# Substitutions in a minibinder against a Rap1a immunity protein domain

A helical surface that mixes leucines and aromatic rings with arginines and an aspartate poses an awkward problem: a binder has to cover the greasy parts without stranding charged groups away from water. That was the site on this target, a Rap1a immunity protein domain-containing protein from Burkholderiales. Believable as they may seem, all structures and binding effects here were predicted, not measured.

Target: MKALALSLALLLCPLHAPAQESAAQVTDAQLADYQLGLEAGCRSSGLRRGDSPAKIEAYCGCVMKTLRDNVTRGEWQQAFYFFSKDMPREEMQVLSAVTPKFQACR

Starting 85-residue minibinder: EKLSEEEKEKMKEIFRKFKALKKYYKNNPKKFADIAITELLLQGYNKEKILKIVEEFVERFFESEEEREKMMKVFEKILEELLKQ

Each candidate was built from the incumbent, the best design up to that point, and was discarded unless it displaced it.

## Asparagine in place of Ala20, valine in place of Asp34

On the binder's first helix, Ala20 grazed target Asp33 and Leu36. On its second, Asp34 hydrogen-bonded to target Ser44 and formed a salt bridge with Arg48. This candidate was predicted to bind far worse. No reliable pose emerged, but valine could have supplied neither polar interaction.

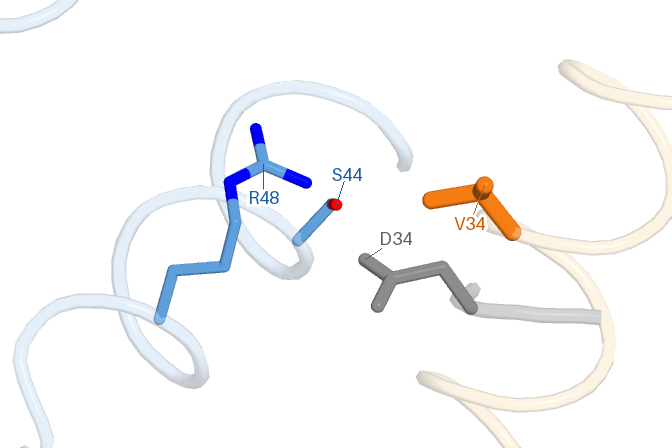
Valine in place of Asp34 near target Ser44 and Arg48, with old side chains gray, new ones orange and target residues blue. Dashes in these pictures mark polar contacts in a single prediction; the text goes by what most predictions agree on, which may be fewer bonds.

## Phenylalanine in place of Asp34, asparagine in place of Gln85

Binder Asp34 and the terminal Gln85 both engaged target Arg48, the glutamine by packing and by a hydrogen bond to its backbone. By the model, the candidate was much less likely to bind. Its placement was uncertain; losing the charge and shortening the glutamine may both have weakened the hold on that arginine.

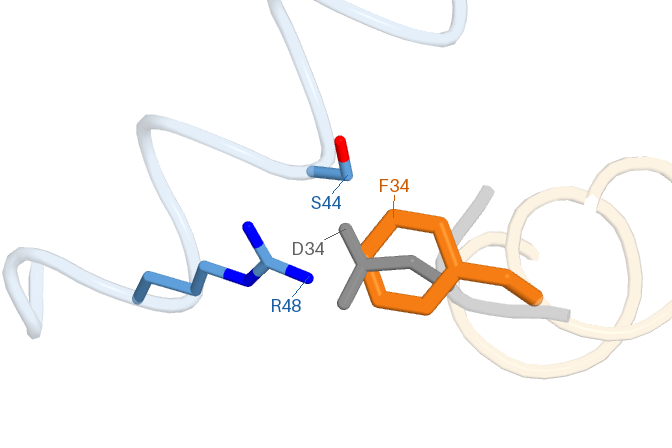
Phenylalanine in place of Asp34, with target Ser44 and Arg48.

## Glutamine in place of Leu21, histidine in place of Thr38

Binder Leu21 rested on target Leu36, and Thr38, in the second helix, on target Ser44 and Leu47. The result was far inferior by the score, with no trustworthy complex. Glutamine may have been too polar for its patch, or histidine too bulky.

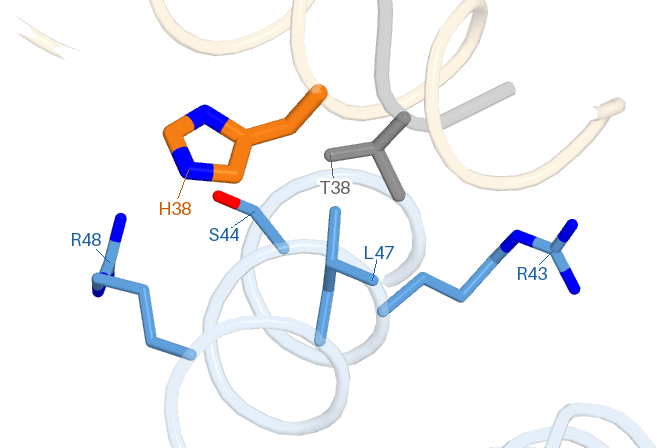
Histidine in place of Thr38, with target Arg43, Ser44, Leu47 and Arg48.

## Glutamate in place of Asp34, valine in place of Leu41, leucine in place of Glu81

Binder Asp34 and the fourth helix's Glu81 shared target Arg48, while Leu41 lay against target Leu47. Binding was predicted to be worse. Glu34 kept the salt bridge but not the bond to Ser44, and Val41 still reached Leu47. Binder Leu81 made no steady contact, and Gln85 stopped packing on Arg48, suggesting a thinner network around the arginine.

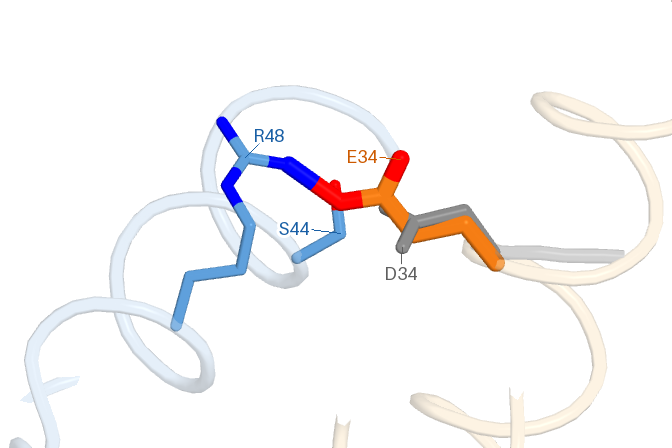
Glutamate in place of Asp34 near target Ser44 and Arg48, with the old binder laid onto the new pose.

## Aspartate in place of Glu39, lysine in place of Glu65

Binder Glu39, in the second helix, paired with target Arg43; Glu65 had no steady target partner. The model judged this candidate less likely to bind. Asp39 retained the salt bridge and Lys65 stayed off the interface, so the contacts did not explain the decline.

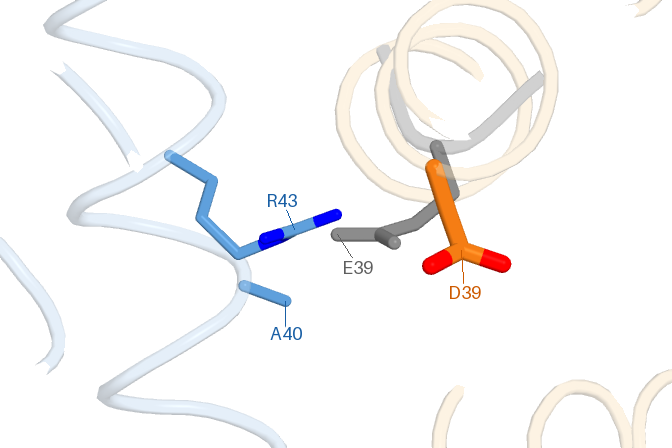
Aspartate in place of Glu39, with target Ala40 and Arg43.

## Tryptophan in place of Tyr24, tyrosine in place of Leu42

The binder's first helix set Tyr24 against target Asp33, Phe80 and Phe83, and its second set Leu42 against target Arg43, Pro53 and Ile56. Predicted binding was much worse, and no convincing pose remained. Either larger side chain could have crowded its site.

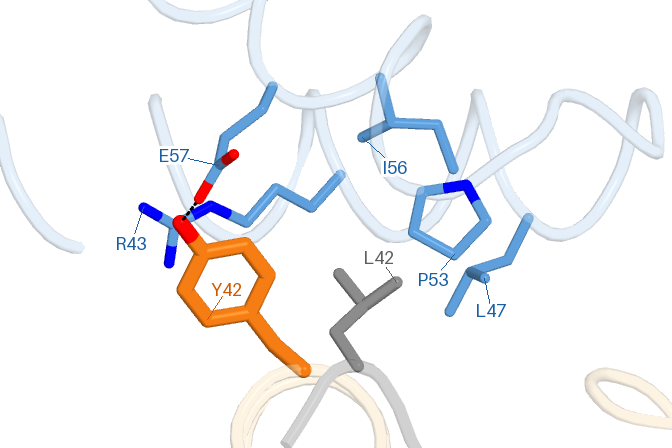
Tyrosine in place of Leu42, with target Arg43, Leu47, Pro53 and Ile56.

## Glutamine in place of Leu21, histidine in place of Tyr24, glutamate in place of Tyr25

Together, binder Leu21, Tyr24 and the loop residue Tyr25 covered target Leu36, Asp33, Phe80 and Phe83. By the score, this candidate was greatly inferior. The pose moved: Gln21 only brushed target Gly37, His24 only brushed target Asp86, and Glu25 had no steady partner. Binder Lys17 also approached the like-charged target Arg43. Polar replacements probably suited this largely greasy patch poorly.

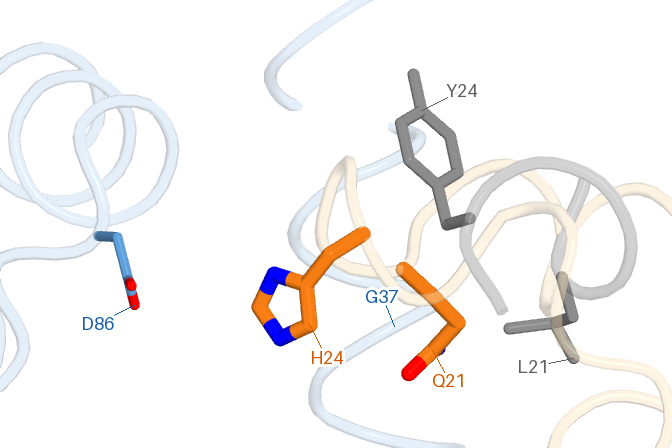
Histidine in place of Tyr24 and glutamine in place of Leu21 near target Gly37 and Asp86, with the old binder laid onto the new pose.

## Alanine in place of Lys17, serine in place of Thr38, tyrosine in place of Leu42

Binder Lys17 leaned on target Leu36 from the first helix, while Thr38 and Leu42 spanned the target surface from Ser44 and Leu47 to Ile56. The model made binding far less likely and found no dependable pose. Trimming the lysine and threonine removed packing surface, though the tyrosine was again a suspect.

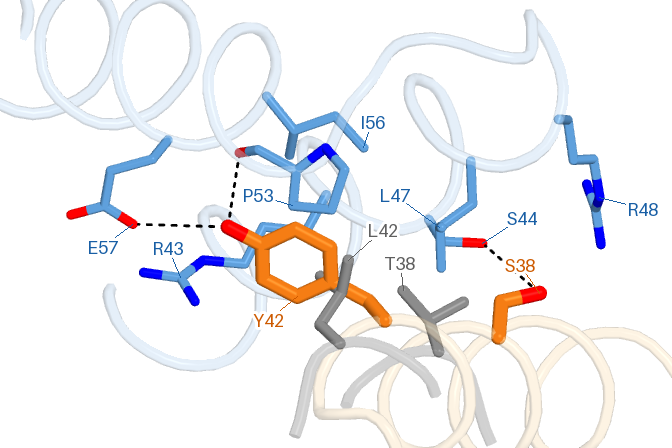
Tyrosine in place of Leu42 and serine in place of Thr38, with target Arg43, Ser44, Leu47, Pro53 and Ile56.

## Leucine in place of Asp34, tryptophan in place of Thr38

Binder Asp34 and Thr38, a helical turn apart, both met target Ser44. This pair was predicted to bind far worse, without a credible docking. Leucine could not complement target Arg48, and tryptophan may have overfilled the threonine's space.

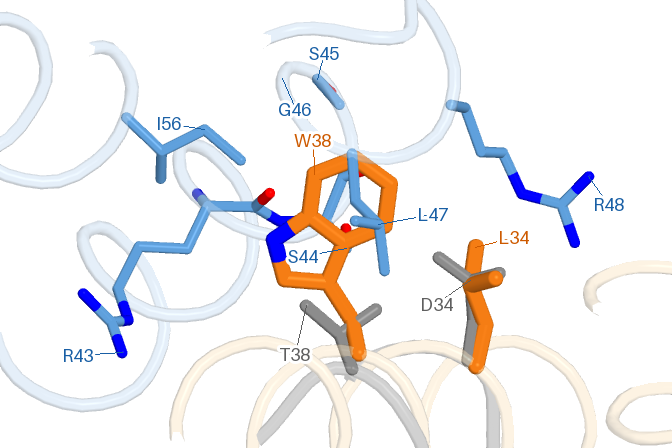
Tryptophan in place of Thr38 and leucine in place of Asp34, laid onto the earlier pose near target Ser44, Leu47 and Arg48.

## Tyrosine in place of Phe15, alanine in place of Leu42

Binder Phe15 made no steady target contact, whereas Leu42 nestled among target Arg43, Pro53 and Ile56. The candidate proved far inferior by the score, and its pose was unresolved. Alanine was probably too short, although the added hydroxyl could also have disturbed the binder's own packing.

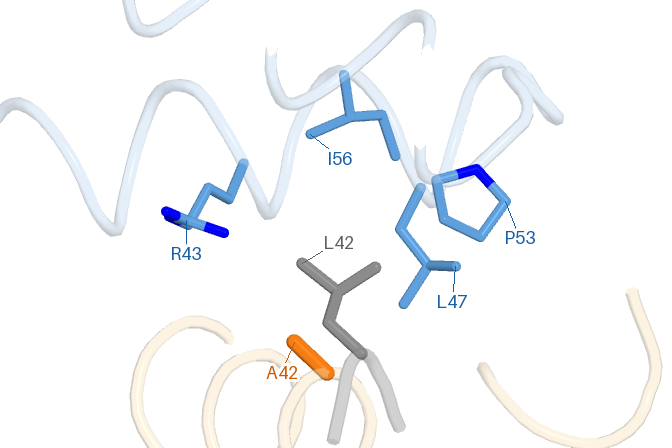
Alanine in place of Leu42, with target Arg43, Leu47, Pro53 and Ile56.

## Phenylalanine in place of Leu21, alanine in place of Leu42

Binder Leu21 touched target Leu36, away from Leu42's niche by target Pro53 and Ile56. Here the model rated binding less likely. Phe21 still met Leu36, but Ala42 held no steady contact. Binder Thr38 and Leu41 came off target Leu47, while Gln85 moved onto it. Leu42 therefore seemed to help seat the neighboring stretch of helix.

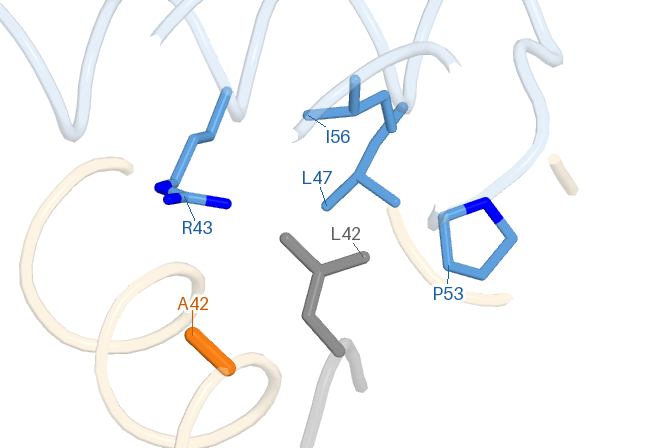
Alanine in place of Leu42, beside target Arg43, Leu47, Pro53 and Ile56.

## Leucine in place of Tyr24, asparagine in place of Val54

Binder Tyr24 lay against target Asp33, Phe80 and Phe83; Val54, in the third helix, had no steady target contact. The candidate was predicted to bind far better and became the incumbent, carrying both substitutions forward. Leu24 packed against target Tyr34 and Phe83, while Asn54 stayed off the interface. Binder Glu39 added packing on target Arg43, and Leu82 left target Leu47. A compact aliphatic group may have fitted between the rings better, though an indirect contribution from Asn54 could not be excluded.

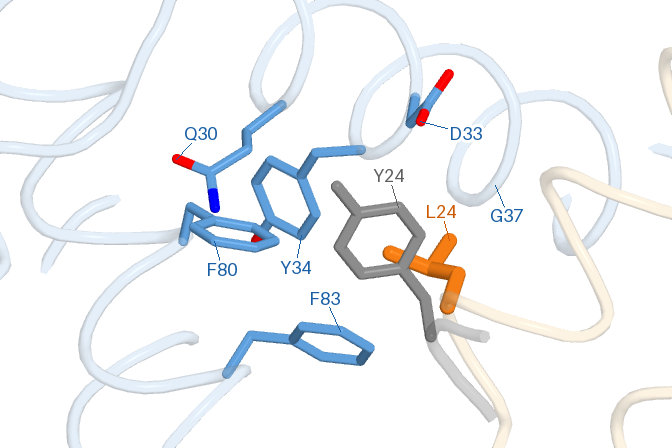
Leucine in place of Tyr24, with target Asp33, Tyr34, Phe80 and Phe83.

## Methionine in place of Leu24, glutamate in place of Leu41

Binder Leu24 sat against target Tyr34 and Phe83, and Leu41 against target Leu47. By the score, the result was much inferior. Met24 additionally reached target Asp33 and Phe80, and Glu41 still touched Leu47. However, binder Glu81 and Gln85 let go of target Arg48, Gln85 lost a hydrogen bond to the target's Leu47 backbone, and Lys17 neared target Arg43. A carboxylate against leucine plausibly unsettled that region.

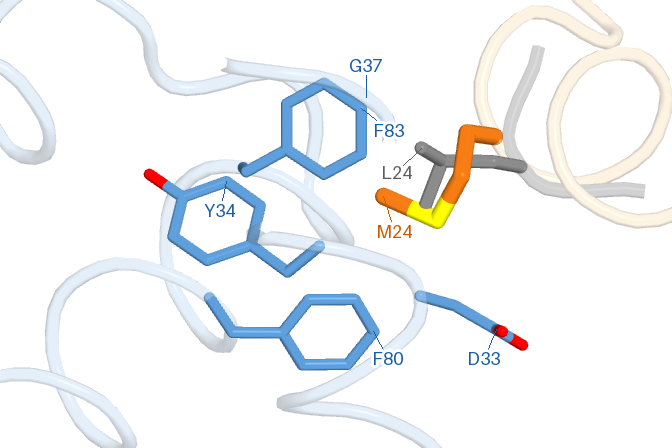
Methionine in place of Leu24, with target Asp33, Tyr34, Phe80 and Phe83.

## Proline in place of Lys17, phenylalanine in place of Leu24, histidine in place of Tyr25

Binder Lys17 contacted target Leu36, while Leu24 and Tyr25 shared target Phe83. Binding became far less likely, by the model. In a shifted pose, Pro17 met target Leu36 and Gly37, Phe24 kept Phe83 but not Tyr34, and His25 disengaged. Binder Leu21 slid from Leu36 to Phe83, and Leu42 lost target Ile56. Proline, lacking a backbone NH, may have distorted the first helix.

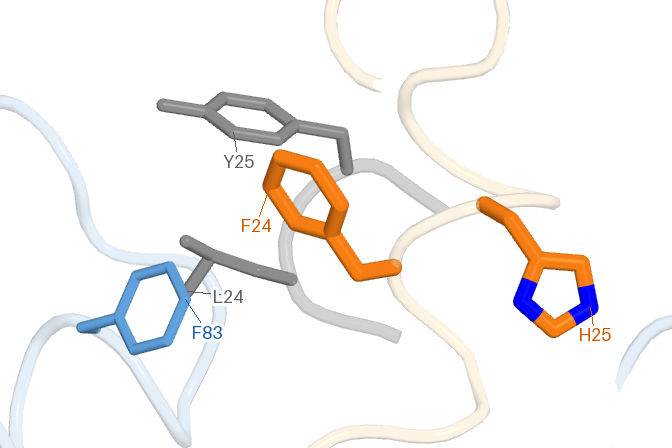
Phenylalanine in place of Leu24 and histidine in place of Tyr25 near target Phe83, with the old binder laid onto the new pose.

## Glutamate in place of Lys8, methionine in place of Ile35, asparagine in place of Lys84

Binder Ile35, in the second helix, packed against target Ala40; neither lysine had a steady target partner. This candidate was superior by the score and took over as the incumbent with all three substitutions. Met35 kept the Ala40 contact, and the other two remained off the interface. The contacts left the gain unexplained, though methionine's flexibility or the reduced positive charge might have helped.

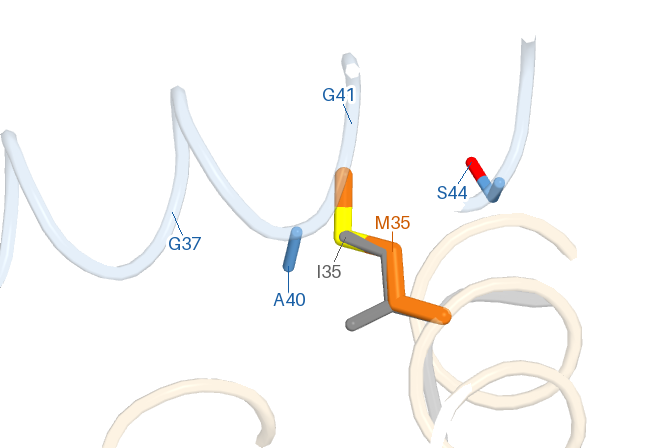
Methionine in place of Ile35, with target Gly37, Ala40, Gly41 and Ser44.

## Leucine in place of Lys17, aspartate in place of Glu81, aspartate in place of Leu82

Binder Lys17 touched target Leu36, while Glu81 paired with target Arg48 and Leu82 packed against it. The candidate was predicted to bind worse. Leu17 kept Leu36, but neither aspartate engaged the target. Binder Ala20 settled onto target Asp33 and Leu36, and Lys23 paired with Asp33. Meanwhile, binder Leu21 lost target Leu36 and Ala40, and Asp34 lost target Ser44. Negative charge without sufficient reach apparently did little for Arg48.

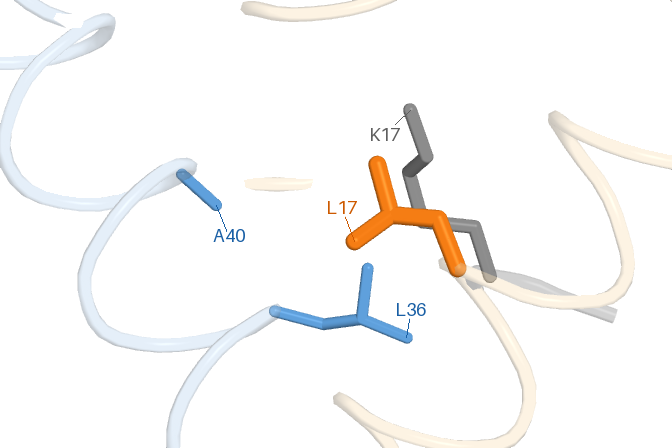
Leucine in place of Lys17, with target Leu36 and Ala40.

## Isoleucine in place of Tyr25, leucine in place of Glu39

Binder Tyr25 rested on target Phe83, and Glu39 both packed and paired with target Arg43. The model found this candidate much less likely to bind. The pose shifted and neither new side chain held a steady contact. Binder Leu21 also left target Ala40, and Gln85 lost its backbone hydrogen bond. Giving up both a ring contact and a salt bridge probably loosened the arrangement.

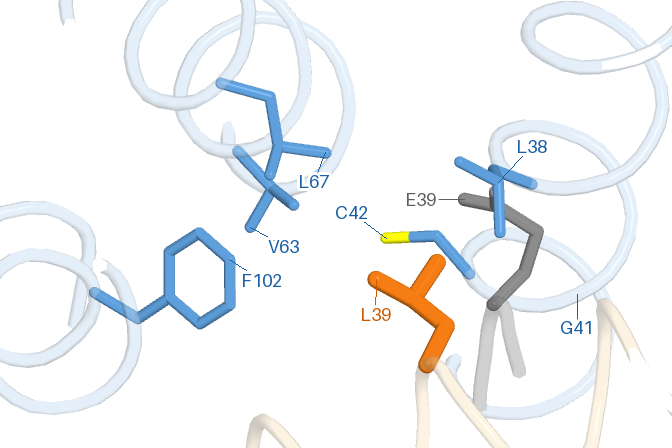
Leucine in place of Glu39, with target Leu38, Gly41, Cys42, Val63, Leu67 and Phe102 and the old binder laid onto the new pose.

## Serine in place of Ala20, tyrosine in place of Leu24, glutamate in place of Arg60

Binder Ala20 skimmed target Asp33, Leu24 by now touched target Asp33, Tyr34 and Phe83, and Arg60 had no steady partner. The outcome was inferior by the score. Ser20 hydrogen-bonded to Asp33, Tyr24 packed on target Phe80 and Phe83, and Glu60 stayed off the interface. Binder Leu21 traded target Ala40 for Asp33. This again suggested that leucine suited position 24, without isolating its effect.

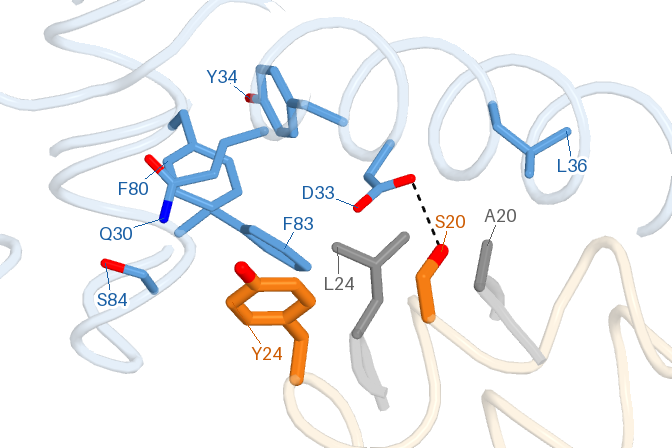
Tyrosine in place of Leu24 and serine in place of Ala20, with target Asp33, Tyr34, Leu36, Phe80 and Phe83.

## The final design and what the predictions favored

The best design carried Glu8, Leu24, Met35, Asn54 and Asn84. It was predicted to bind far better than the start, with a confidently modelled interface.

Final sequence: EKLSEEEEEKMKEIFRKFKALKKLYKNNPKKFADMAITELLLQGYNKEKILKINEEFVERFFESEEEREKMMKVFEKILEELLNQ

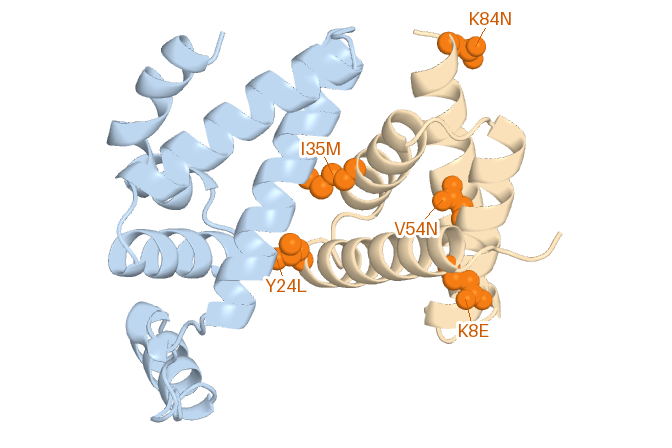
The whole final complex, with the target pale blue, the binder pale orange and side chains differing from the start as orange spheres.

Because substitutions always came in groups, each preference remained an inference. Along the binder's first helix and loop, the predictions favored nonpolar packing: Leu21 on target Leu36 and Ala40, Leu24 on target Tyr34 and Phe83, and Tyr25's ring on Phe83. On the second helix they favored Met35 over target Ala40, a compact Thr38 and hydrophobic Leu41 by target Leu47, and Leu42 against target Pro53 and Ile56.

The target's arginines called for acids of suitable length: binder Glu39 for Arg43, and Asp34 and Glu81 for Arg48. Asp34 also bonded to target Ser44, while binder Leu82 packed on Arg48 and Gln85 held the neighboring target backbone. The predictions argued against swapping those acids for hydrophobic groups, putting polar side chains on the greasy patches, enlarging binder position 38, or making position 42 either larger or much smaller.